The target is a HotDog ACOT-type domain-containing protein from a Chloroflexota bacterium, and its sequence, which may cover only one domain, is: MTQLPEKLPRSALMDLIGGELTAWEEGRVVMSIKLEDRHMNPGGVVHGGVLTTLMDEATAHTIATVRGLESPLATVDMNVSFLSAARPGDELQCEARTLRVGSTVAFAEAEVRRRGRDDLVAKGRFTYTILGPRGT

The starting design is a 69-residue minibinder: IYIFAPPELRENLANYPRVNKEDPEEVRDLREGFSLLTPRQIEAVRNIARDVFGYTDEEIEELVRVATQ

Structure prediction before any mutation:
Amino acid sequence: MTQLPEKLPRSALMDLIGGELTAWEEGRVVMSIKLEDRHMNPGGVVHGGVLTTLMDEATAHTIATVRGLESPLATVDMNVSFLSAARPGDELQCEARTLRVGSTVAFAEAEVRRRGRDDLVAKGRFTYTILGPRGT
Amino acid sequence: IYIFAPPELRENLANYPRVNKEDPEEVRDLREGFSLLTPRQIEAVRNIARDVFGYTDEEIEELVRVATQ
């Protein structure tokens, strides 16, 4: 199991929803969340915004495993499909993998599953631009 | 937007180095990356360069010209 980095940038929004990094290796990260009532939409299933936030942070981190932790990444767009419901008590795992990491443009994908299940809760493809130095 | 830059640099992103158009490998990587973008995605990159990274209009036009040449 790859050792988690000691110090990682982390959004206040990720802290708010309670997501955490649970795996970190070159080209692949996993971010996990235990769903609670506060994560639900009015219909009682996980809010698409929670899933999207989880995937956005995970894909940014997986790009950073390749480019380095001081690369200024900016999300250009995301394409997300919500494929099945998840409910309070479910533990979700968001696996993000790099697809292509160039000097200025990078692509990653993310897949969200309930722990112990094979079917997808969500899947997304994320495009980033990197318009700064390759790290200090 | 998710920026991993050191705090000092995050407050002054306009000082980040631009693509070195004299480095053939940087130019090739830039062109390959841009070749995978739709026009809408290229427009988003232009807006990010201006609004987040402080590129001037001239710098943005040069970036896109070199990237799509």
């Amino acid at each position: 199991m790859t050792q988690l980095p000691e110090k990682l940038p982390r959004s206040a929004l990720m802290d708010l929803i309670g997501g955490e990094l649970t795996a970190w290796e070159e080209g692949r990260v996993v971010m996990s969340i235990k769903l609670e009532d506060r994560h639900m939409n009015p219909g009682g299933v996980v809010h698409g915004g929670v899933l999207t936030t989880l995937m956005d942070e995970a894909t940014a981190h997986t790009i950073a495993t390749v480019r380095g932790l001081e690369s200024p990444l900016a999300t250009v767009d995301m394409n997300v499909s919500f494929l099945s419901a998840a409910r309070p008590g479910d533990e979700l795992q968001c696996e993000a993998r790099t697809l292509r990491v160039g000097s200025t443009v990078a692509f990653a994908e993310a897949e969200v599953r309930r722990r112990g299940r094979d079917d997808l809760v969500a899947k997304g493809r994320f495009t980033y631009t990197i318009l700064g130095p390759r790290g200090t | 937007i998710y920026i991993f830059a050191p705090p000092e640099l995050r407050e002054n992103l306009a000082n980040y180095p631009r693509v070195n158009k004299e480095d053939p490998e940087e130019v090739r990587d830039l062109r390959e990356g841009f070749s995978l973008l739709t026009p809408r995605q290229i427009e988003a990159v232009r807006n990010i360069a201006r609004d987040v990274f402080g590129y001037t209009d001239e710098e943005i036009e040069e970036l896109v010209r070199v990237a799509t040449q």

The site combines strands, loops and part of a helix. The binder's second and third helices lie against the target's strands, where they meet V105, F107, A74, V76 and T129. This largely nonpolar surface also has charged neighbours: target R100 forms a salt bridge with binder E32, and target D77 takes a hydrogen bond from binder Q41. Near the binder's N terminus, F4 rests against H61 and A64 in the target's helix, while binder Y16 and P17 reach the target loops that carry P72, G132 and P133.

All structures and outcomes here are computed, with each verdict coming from a prediction of the interface and none from an experiment. Each trial edits the best design so far, which at first is the starting design.

Trial 1 makes the edit P6K in a binder loop, where the proline lies against target E70. Predicted binding is about the same, and the edit is not kept. The lysine contacts target L69 and E70 and forms a salt bridge with the latter. A charge pair near the surface often adds little, because water already solvates both partners well, and that may be the case here.

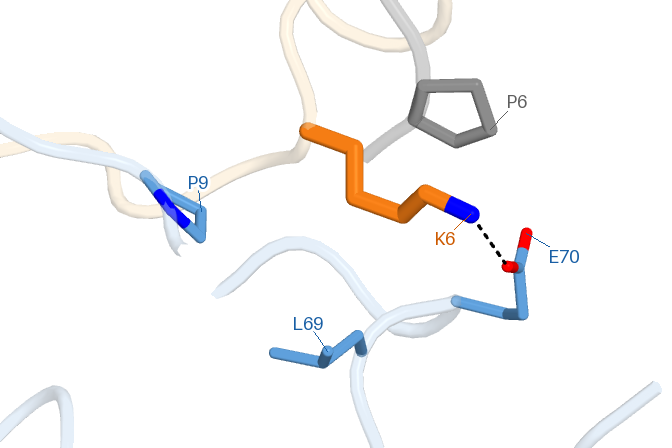
P6K near target P9, L69 and E70, with the old binder laid onto the new pose, the old side chain in gray, the new one in orange and target residues in blue. Each close-up shows one of several predicted models, with close polar atoms joined by dashes; the text counts only contacts that most of the models share.

Trial 2, L37V, shortens a loop residue just after the binder's second helix, where leucine touches target V105. The edit is predicted to impair binding severely and is dropped. The binder can no longer be placed on the target with confidence, so there are no new contacts to interpret. Both residues are hydrophobic, which suggests that leucine's reach or shape matters: valine is shorter and branches closer to the backbone.

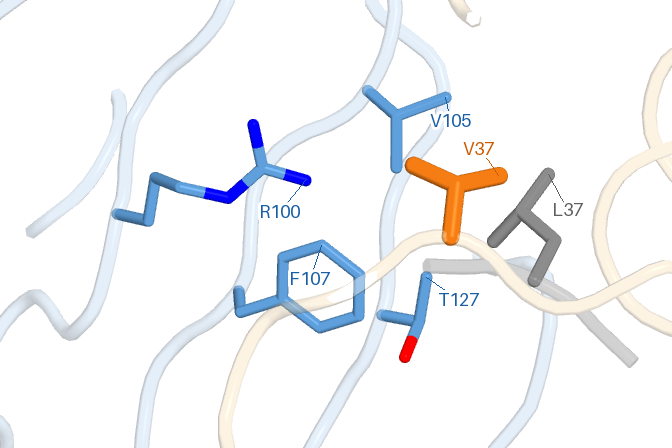
L37V with target R100, V105, F107 and T127.

In trial 3, Y16A removes a ring from a binder loop, one that lies against target P72, G132 and P133. Predicted binding hardly changes, and tyrosine stays. The alanine only grazes target L131 and G132, while binder Y2 gains a backbone hydrogen bond to target T75. Either the ring contributes little, or adjustments elsewhere make up for it.

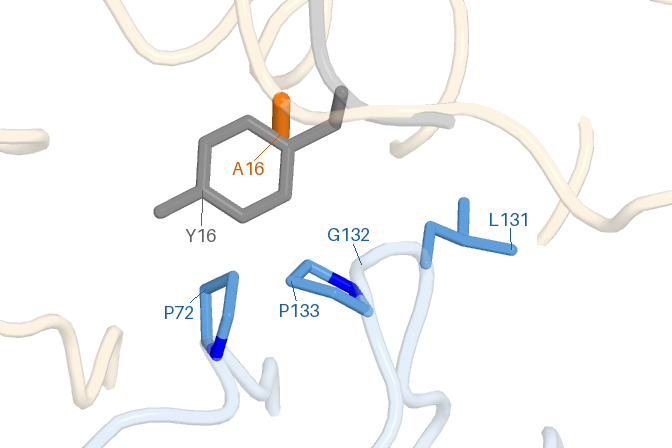
Y16A beside target P72, L131, G132 and P133.

Trial 4 tests L9V in the binder's first helix, where leucine has no consistent partner on the target. The variant is expected to bind about as well as before and is not adopted. Valine now meets target P72, but binder F34 loses its contact with target V105, so the gain and the loss may offset each other.

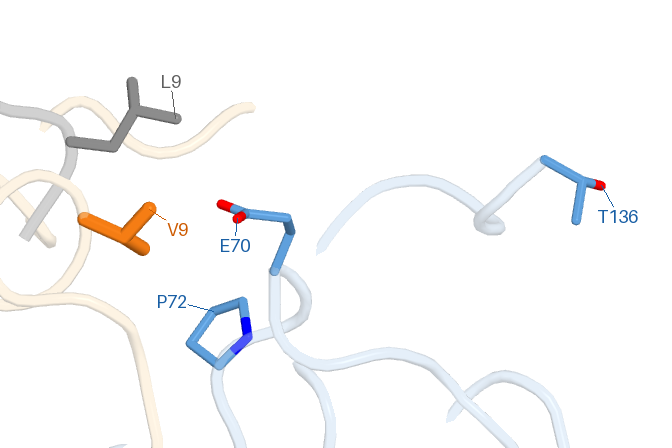
L9V with target E70, P72 and T136.

Trial 5 pairs I1V with V45Y. Binder I1, at the start of the chain, touches target A74, and binder V45, in the third helix, touches target V76. The pair is predicted to bind more weakly, and neither edit is kept. No reliable pose emerges. A bulky tyrosine may crowd the space between the helix and the target's strands, but its effect cannot be separated from that of I1V.

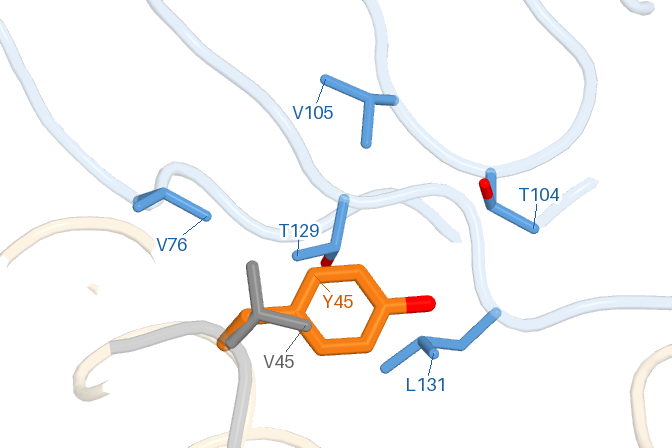
V45Y among target V76, T104, V105, T129 and L131.

Trial 6 tries Y16L, putting an aliphatic side chain where the tyrosine meets target P72, G132 and P133. Predicted binding holds level, so the design stays as it is. Leucine retains target G132 and P133 but gives up P72, and neighbouring binder P17 loses its own contact with target P133. As with alanine, the aromatic ring appears dispensable.

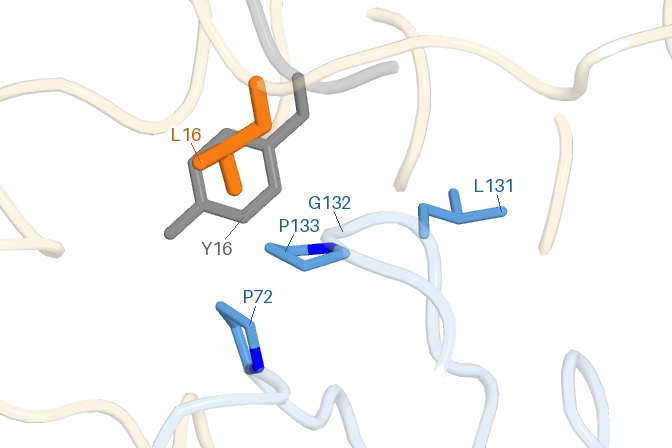
Y16L beside target P72, L131, G132 and P133.

Trial 7 moves one residue along that loop with P17Y, replacing a proline that rests on target P133. This is expected to be a weaker binder and is set aside. Its position on the target is too uncertain to show new contacts. Since the proline's contact disappears without penalty in trial 6, the likelier causes are the loss of its restraint on the backbone or the added bulk of tyrosine.

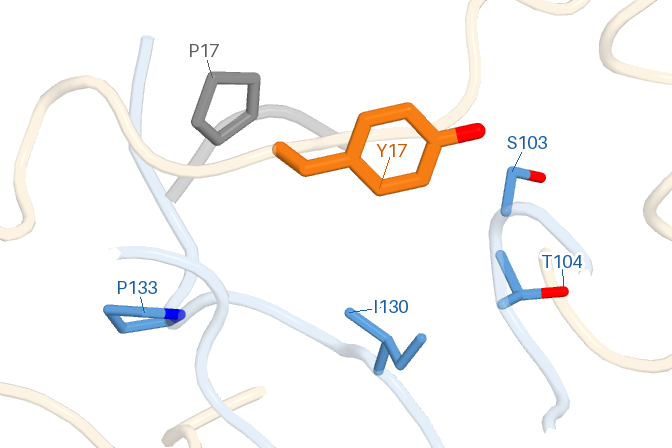
P17Y with target S103, T104, I130 and P133.

Trial 8 combines I3L and E26K. Binder I3, in the opening loop, sits against target P72, while binder E26, in the second helix, only brushes target S103 and R134. There is no appreciable change in predicted binding, and neither edit goes forward. The leucine makes faint contact with target P72 and L73, and the lysine with target S103. That a charge reversal is tolerated suggests position 26 is peripheral.

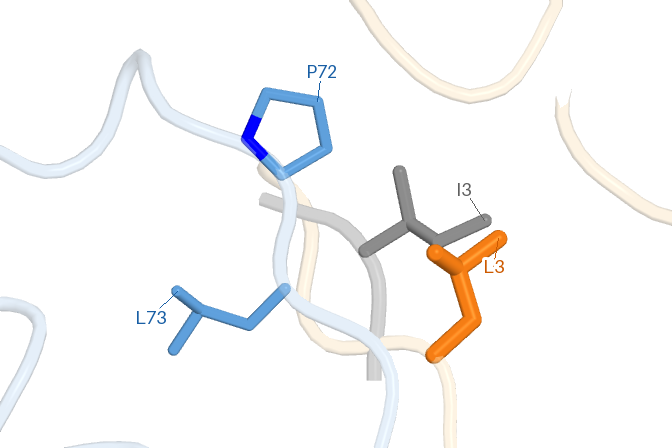
I3L next to target P72 and L73.

In trial 9, Y16I places a beta-branched residue where tyrosine contacts target P72, G132 and P133. Predicted binding is again similar, and tyrosine remains. Isoleucine keeps target P72 and G132. With alanine, leucine and isoleucine all accepted, this position shows that a side chain can look well engaged yet matter little to the prediction.

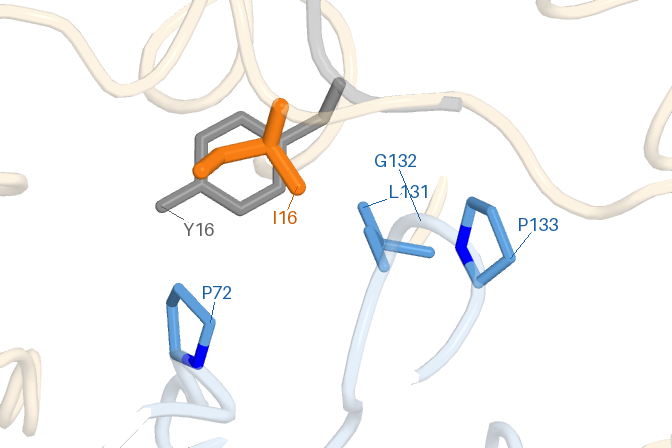
Y16I beside target P72, L131, G132 and P133.

Trial 10, A49F, enlarges a residue in the binder's third helix that only just reaches target L131. The edit is predicted to improve binding, and this becomes the best design so far. The phenylalanine lies against target T104 and T129. Elsewhere, binder L13 meets target L131, and binder Y16 forms a hydrogen bond to the backbone of target E70. The ring probably fills space that alanine leaves empty; threonines, though polar, carry methyl groups that suit such packing.

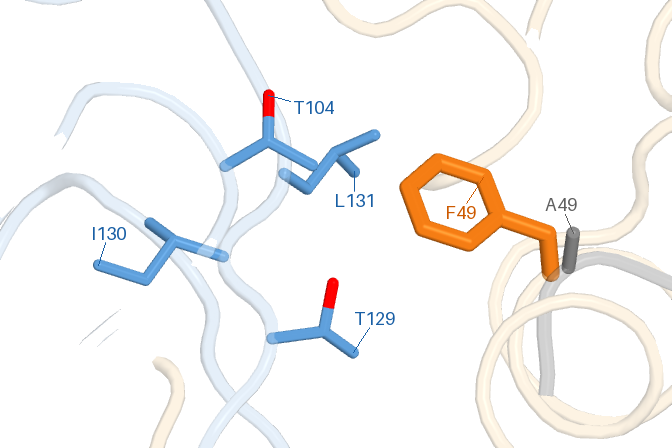
A49F with target T104, T129, I130 and L131.

Trial 11 makes F4M in the design that now carries F49. Binder F4 is surrounded by target P9, A60, H61, A64, L69 and L73, and its backbone hydrogen-bonds to that of target L73. The variant is predicted to bind about equally well and is not retained. Methionine holds on to target A60, H61, A64 and L73, without the hydrogen bond. A flexible hydrophobic chain seems able to cover enough of this patch.

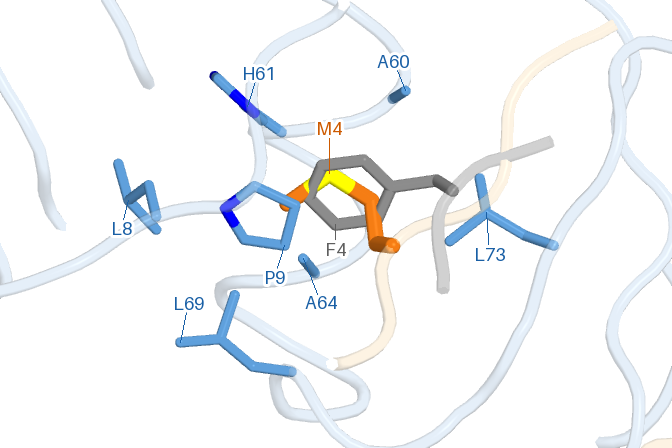
F4M among target L8, P9, A60, H61, A64, L69 and L73.

Trial 12 is P6Q, at a proline that in the current design only skims target L69. Predicted binding is essentially unaltered, so proline stays. Glutamine reaches target P9 instead. Together with the earlier lysine, this suggests that the position accepts long polar side chains without profiting from them.

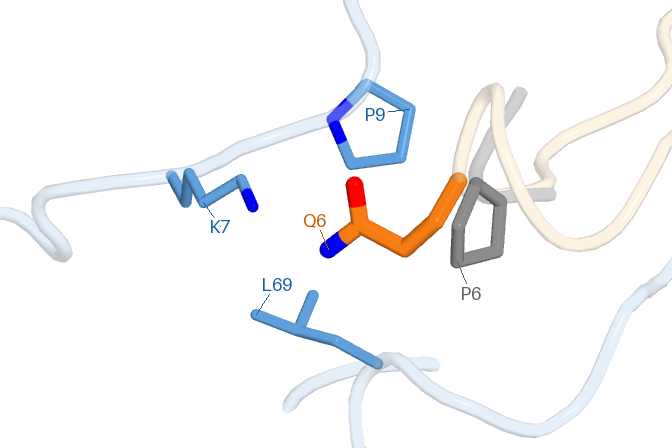
P6Q near target K7, P9 and L69.

Trial 13 brings L9V together with K21L. In the current design binder L9 touches target E70, while binder K21, in a loop, has no lasting contact with the target. The pair is predicted to boost binding, and both edits are carried forward. Valine settles against target P72, binder P6 gains contact with target L69 and E70, and the new L21 remains off the interface. L9V alone is neutral in trial 4, but that design lacks F49, and K21L has no separate test. The gain could belong to either edit or to their combination.

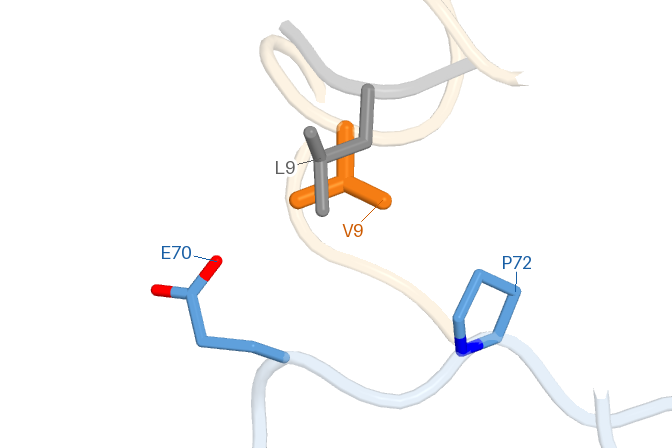
L9V beside target E70 and P72.

Trial 14 makes Y55I in the loop after the binder's third helix, where tyrosine leans on target L131. Predicted binding is stronger, and the edit joins the best design so far. Isoleucine has the same partner, so that contact alone does not explain the gain. Binder L13 also returns to target L131, and binder V9 and P17 pick up target E70 and P133 respectively, though some other contacts lapse. A compact aliphatic side chain may let the binder settle more comfortably around the target's leucine.

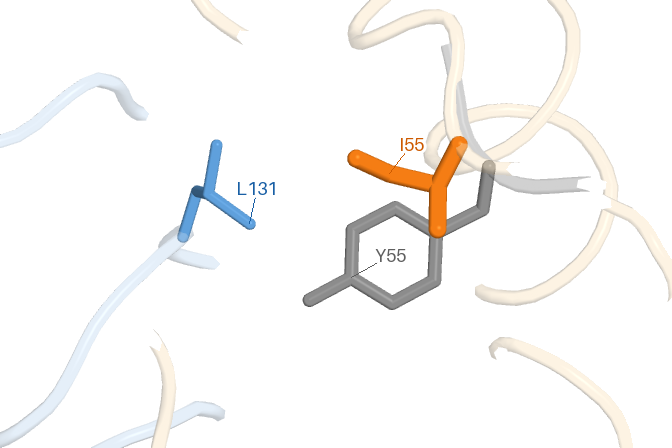
Y55I next to target L131.

Trial 15, F53E, puts a carboxylate in the binder's third helix in place of a ring that spans target P72, L73, A74 and L131. The variant is predicted to bind far more weakly and is discarded. Glutamate finds no stable partner on the target, and binder R18 and F34 lose their contacts with target L131 and T104 respectively. The likely reason is that this nonpolar patch loses its cover and offers nothing to repay the cost of stripping water from a charge.

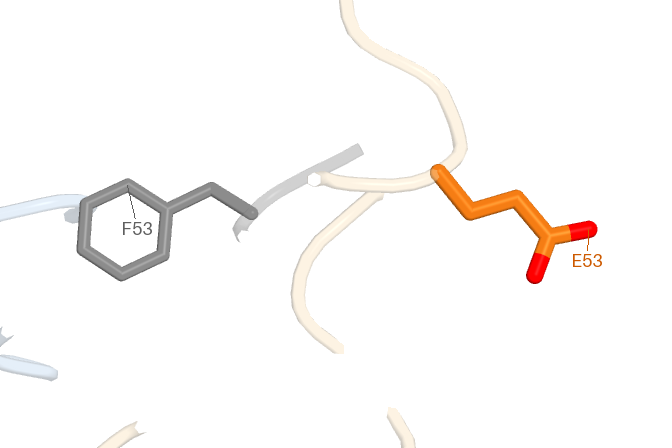
F53E, with the old binder laid onto the new pose.

In trial 16, F49Y adds a hydroxyl to the ring that now contacts target T104, T129 and L131. The design is expected to be a comparable binder, and phenylalanine is retained. Tyrosine keeps target T129 and L131 and forms a hydrogen bond to the backbone of target I130, but loses target T104. The shared aromatic ring probably does most of the work.

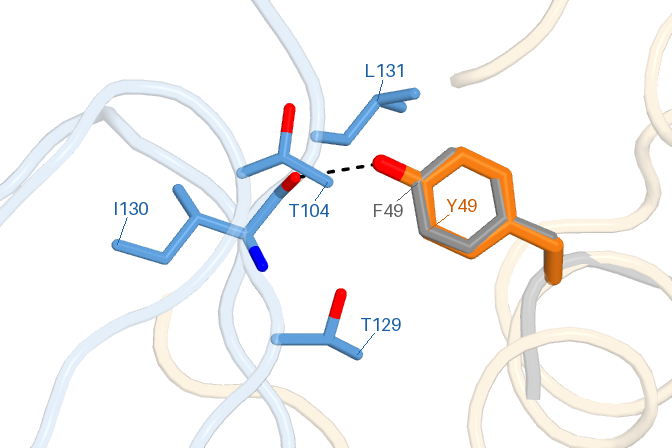
F49Y with target T104, T129, I130 and L131.

Trial 17 combines D29E and Q41T. Binder D29, in the second helix, touches target G102 and hydrogen-bonds to the backbone and side chain of target S103. Binder Q41, in the third helix, lies against target V76 and D77 and hydrogen-bonds to the latter. Together the edits are predicted to diminish binding sharply, and both are rejected. The longer glutamate leaves target S103 for a salt bridge with target R134, while the shorter threonine scarcely reaches target V76, D77 and T127. Hydrogen bonds demand precise distances, so the changes in length probably matter, although either edit could account for most of the loss.

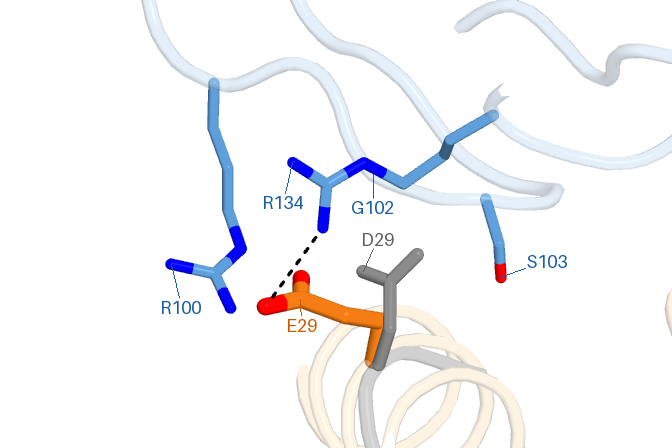
D29E near target R100, G102, S103 and R134.

Trial 18 joins V19L with F49S. Binder V19, in a loop, makes only glancing contact with target S103, T104, G132 and P133, whereas binder F49 lies against target T104, T129 and L131. Predicted binding is weaker, and the pair is dropped. Leucine gains a firmer contact with target P133, but serine no longer engages the target. Loss of the ring is a plausible cause, in line with trial 10, though V19L may contribute.

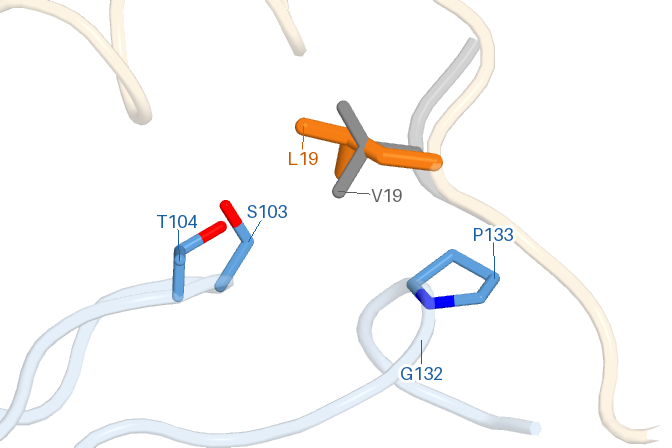
V19L with target S103, T104, G132 and P133.

Trial 19 makes E32Q and F49L, altering both the second helix's salt bridge to target R100 and the ring on target T104, T129 and L131. The edits are predicted to impair binding and are not kept. Glutamine still hydrogen-bonds to target R100, whose salt bridge passes to binder D29, while leucine makes only slight contact with target T129. Leucine may be too small to stand in for the ring, but the lost charge could matter too.

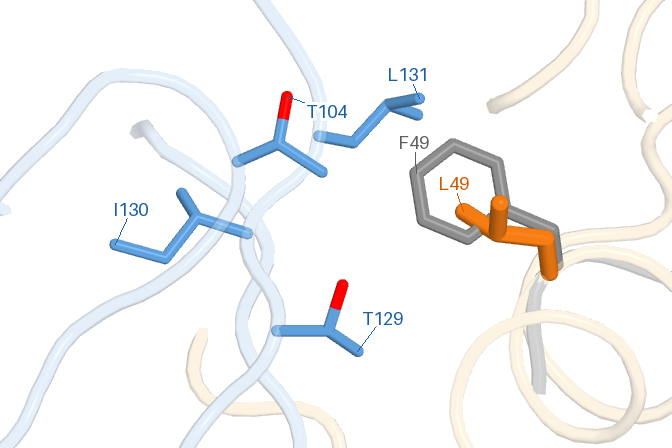
F49L with target T104, T129, I130 and L131.

The best design overall is the one from trial 14, which carries L9V, K21L, A49F and Y55I and is predicted to bind far more tightly than the starting design.

Its sequence is: IYIFAPPEVRENLANYPRVNLEDPEEVRDLREGFSLLTPRQIEAVRNIFRDVFGITDEEIEELVRVATQ

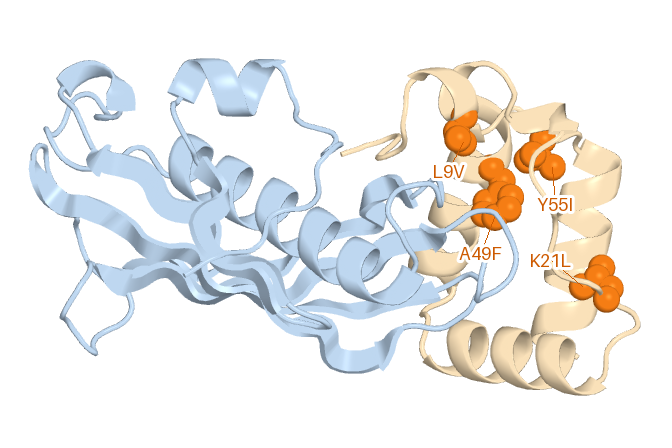
The whole final complex, with the target in pale blue, the binder in pale orange and the side chains that differ from the start as orange spheres.

Against this target, the predictions favor well-fitted hydrophobic cover of the surface formed by target P72, A74, T104, T129 and L131. Binder position 49 does best with an aromatic ring, either phenylalanine or tyrosine. Position 53 strongly favors phenylalanine over glutamate, and position 55 prefers isoleucine to tyrosine beside target L131. At binder position 37, against target V105 and F107, leucine is much preferred to valine. Binder V9 and L21 are favored as a pair, although only the valine touches the target.

Around that surface, the predictions favor keeping the polar partnerships of binder D29 with target S103, binder Q41 with target D77, and binder E32 with target R100, though the evidence for each comes from paired edits. There is more freedom at binder positions 6 and 16, and position 4 accepts methionine as well as phenylalanine. The changes to avoid are a negative charge at binder position 53, shortening L37 to valine, replacing P17 with tyrosine, shrinking the ring at 49 and, less certainly, adding bulk at 45. A new salt bridge or hydrogen bond is not enough by itself to improve predicted binding here, and the clearest gains come from nonpolar side chains whose size and shape appear to suit the site.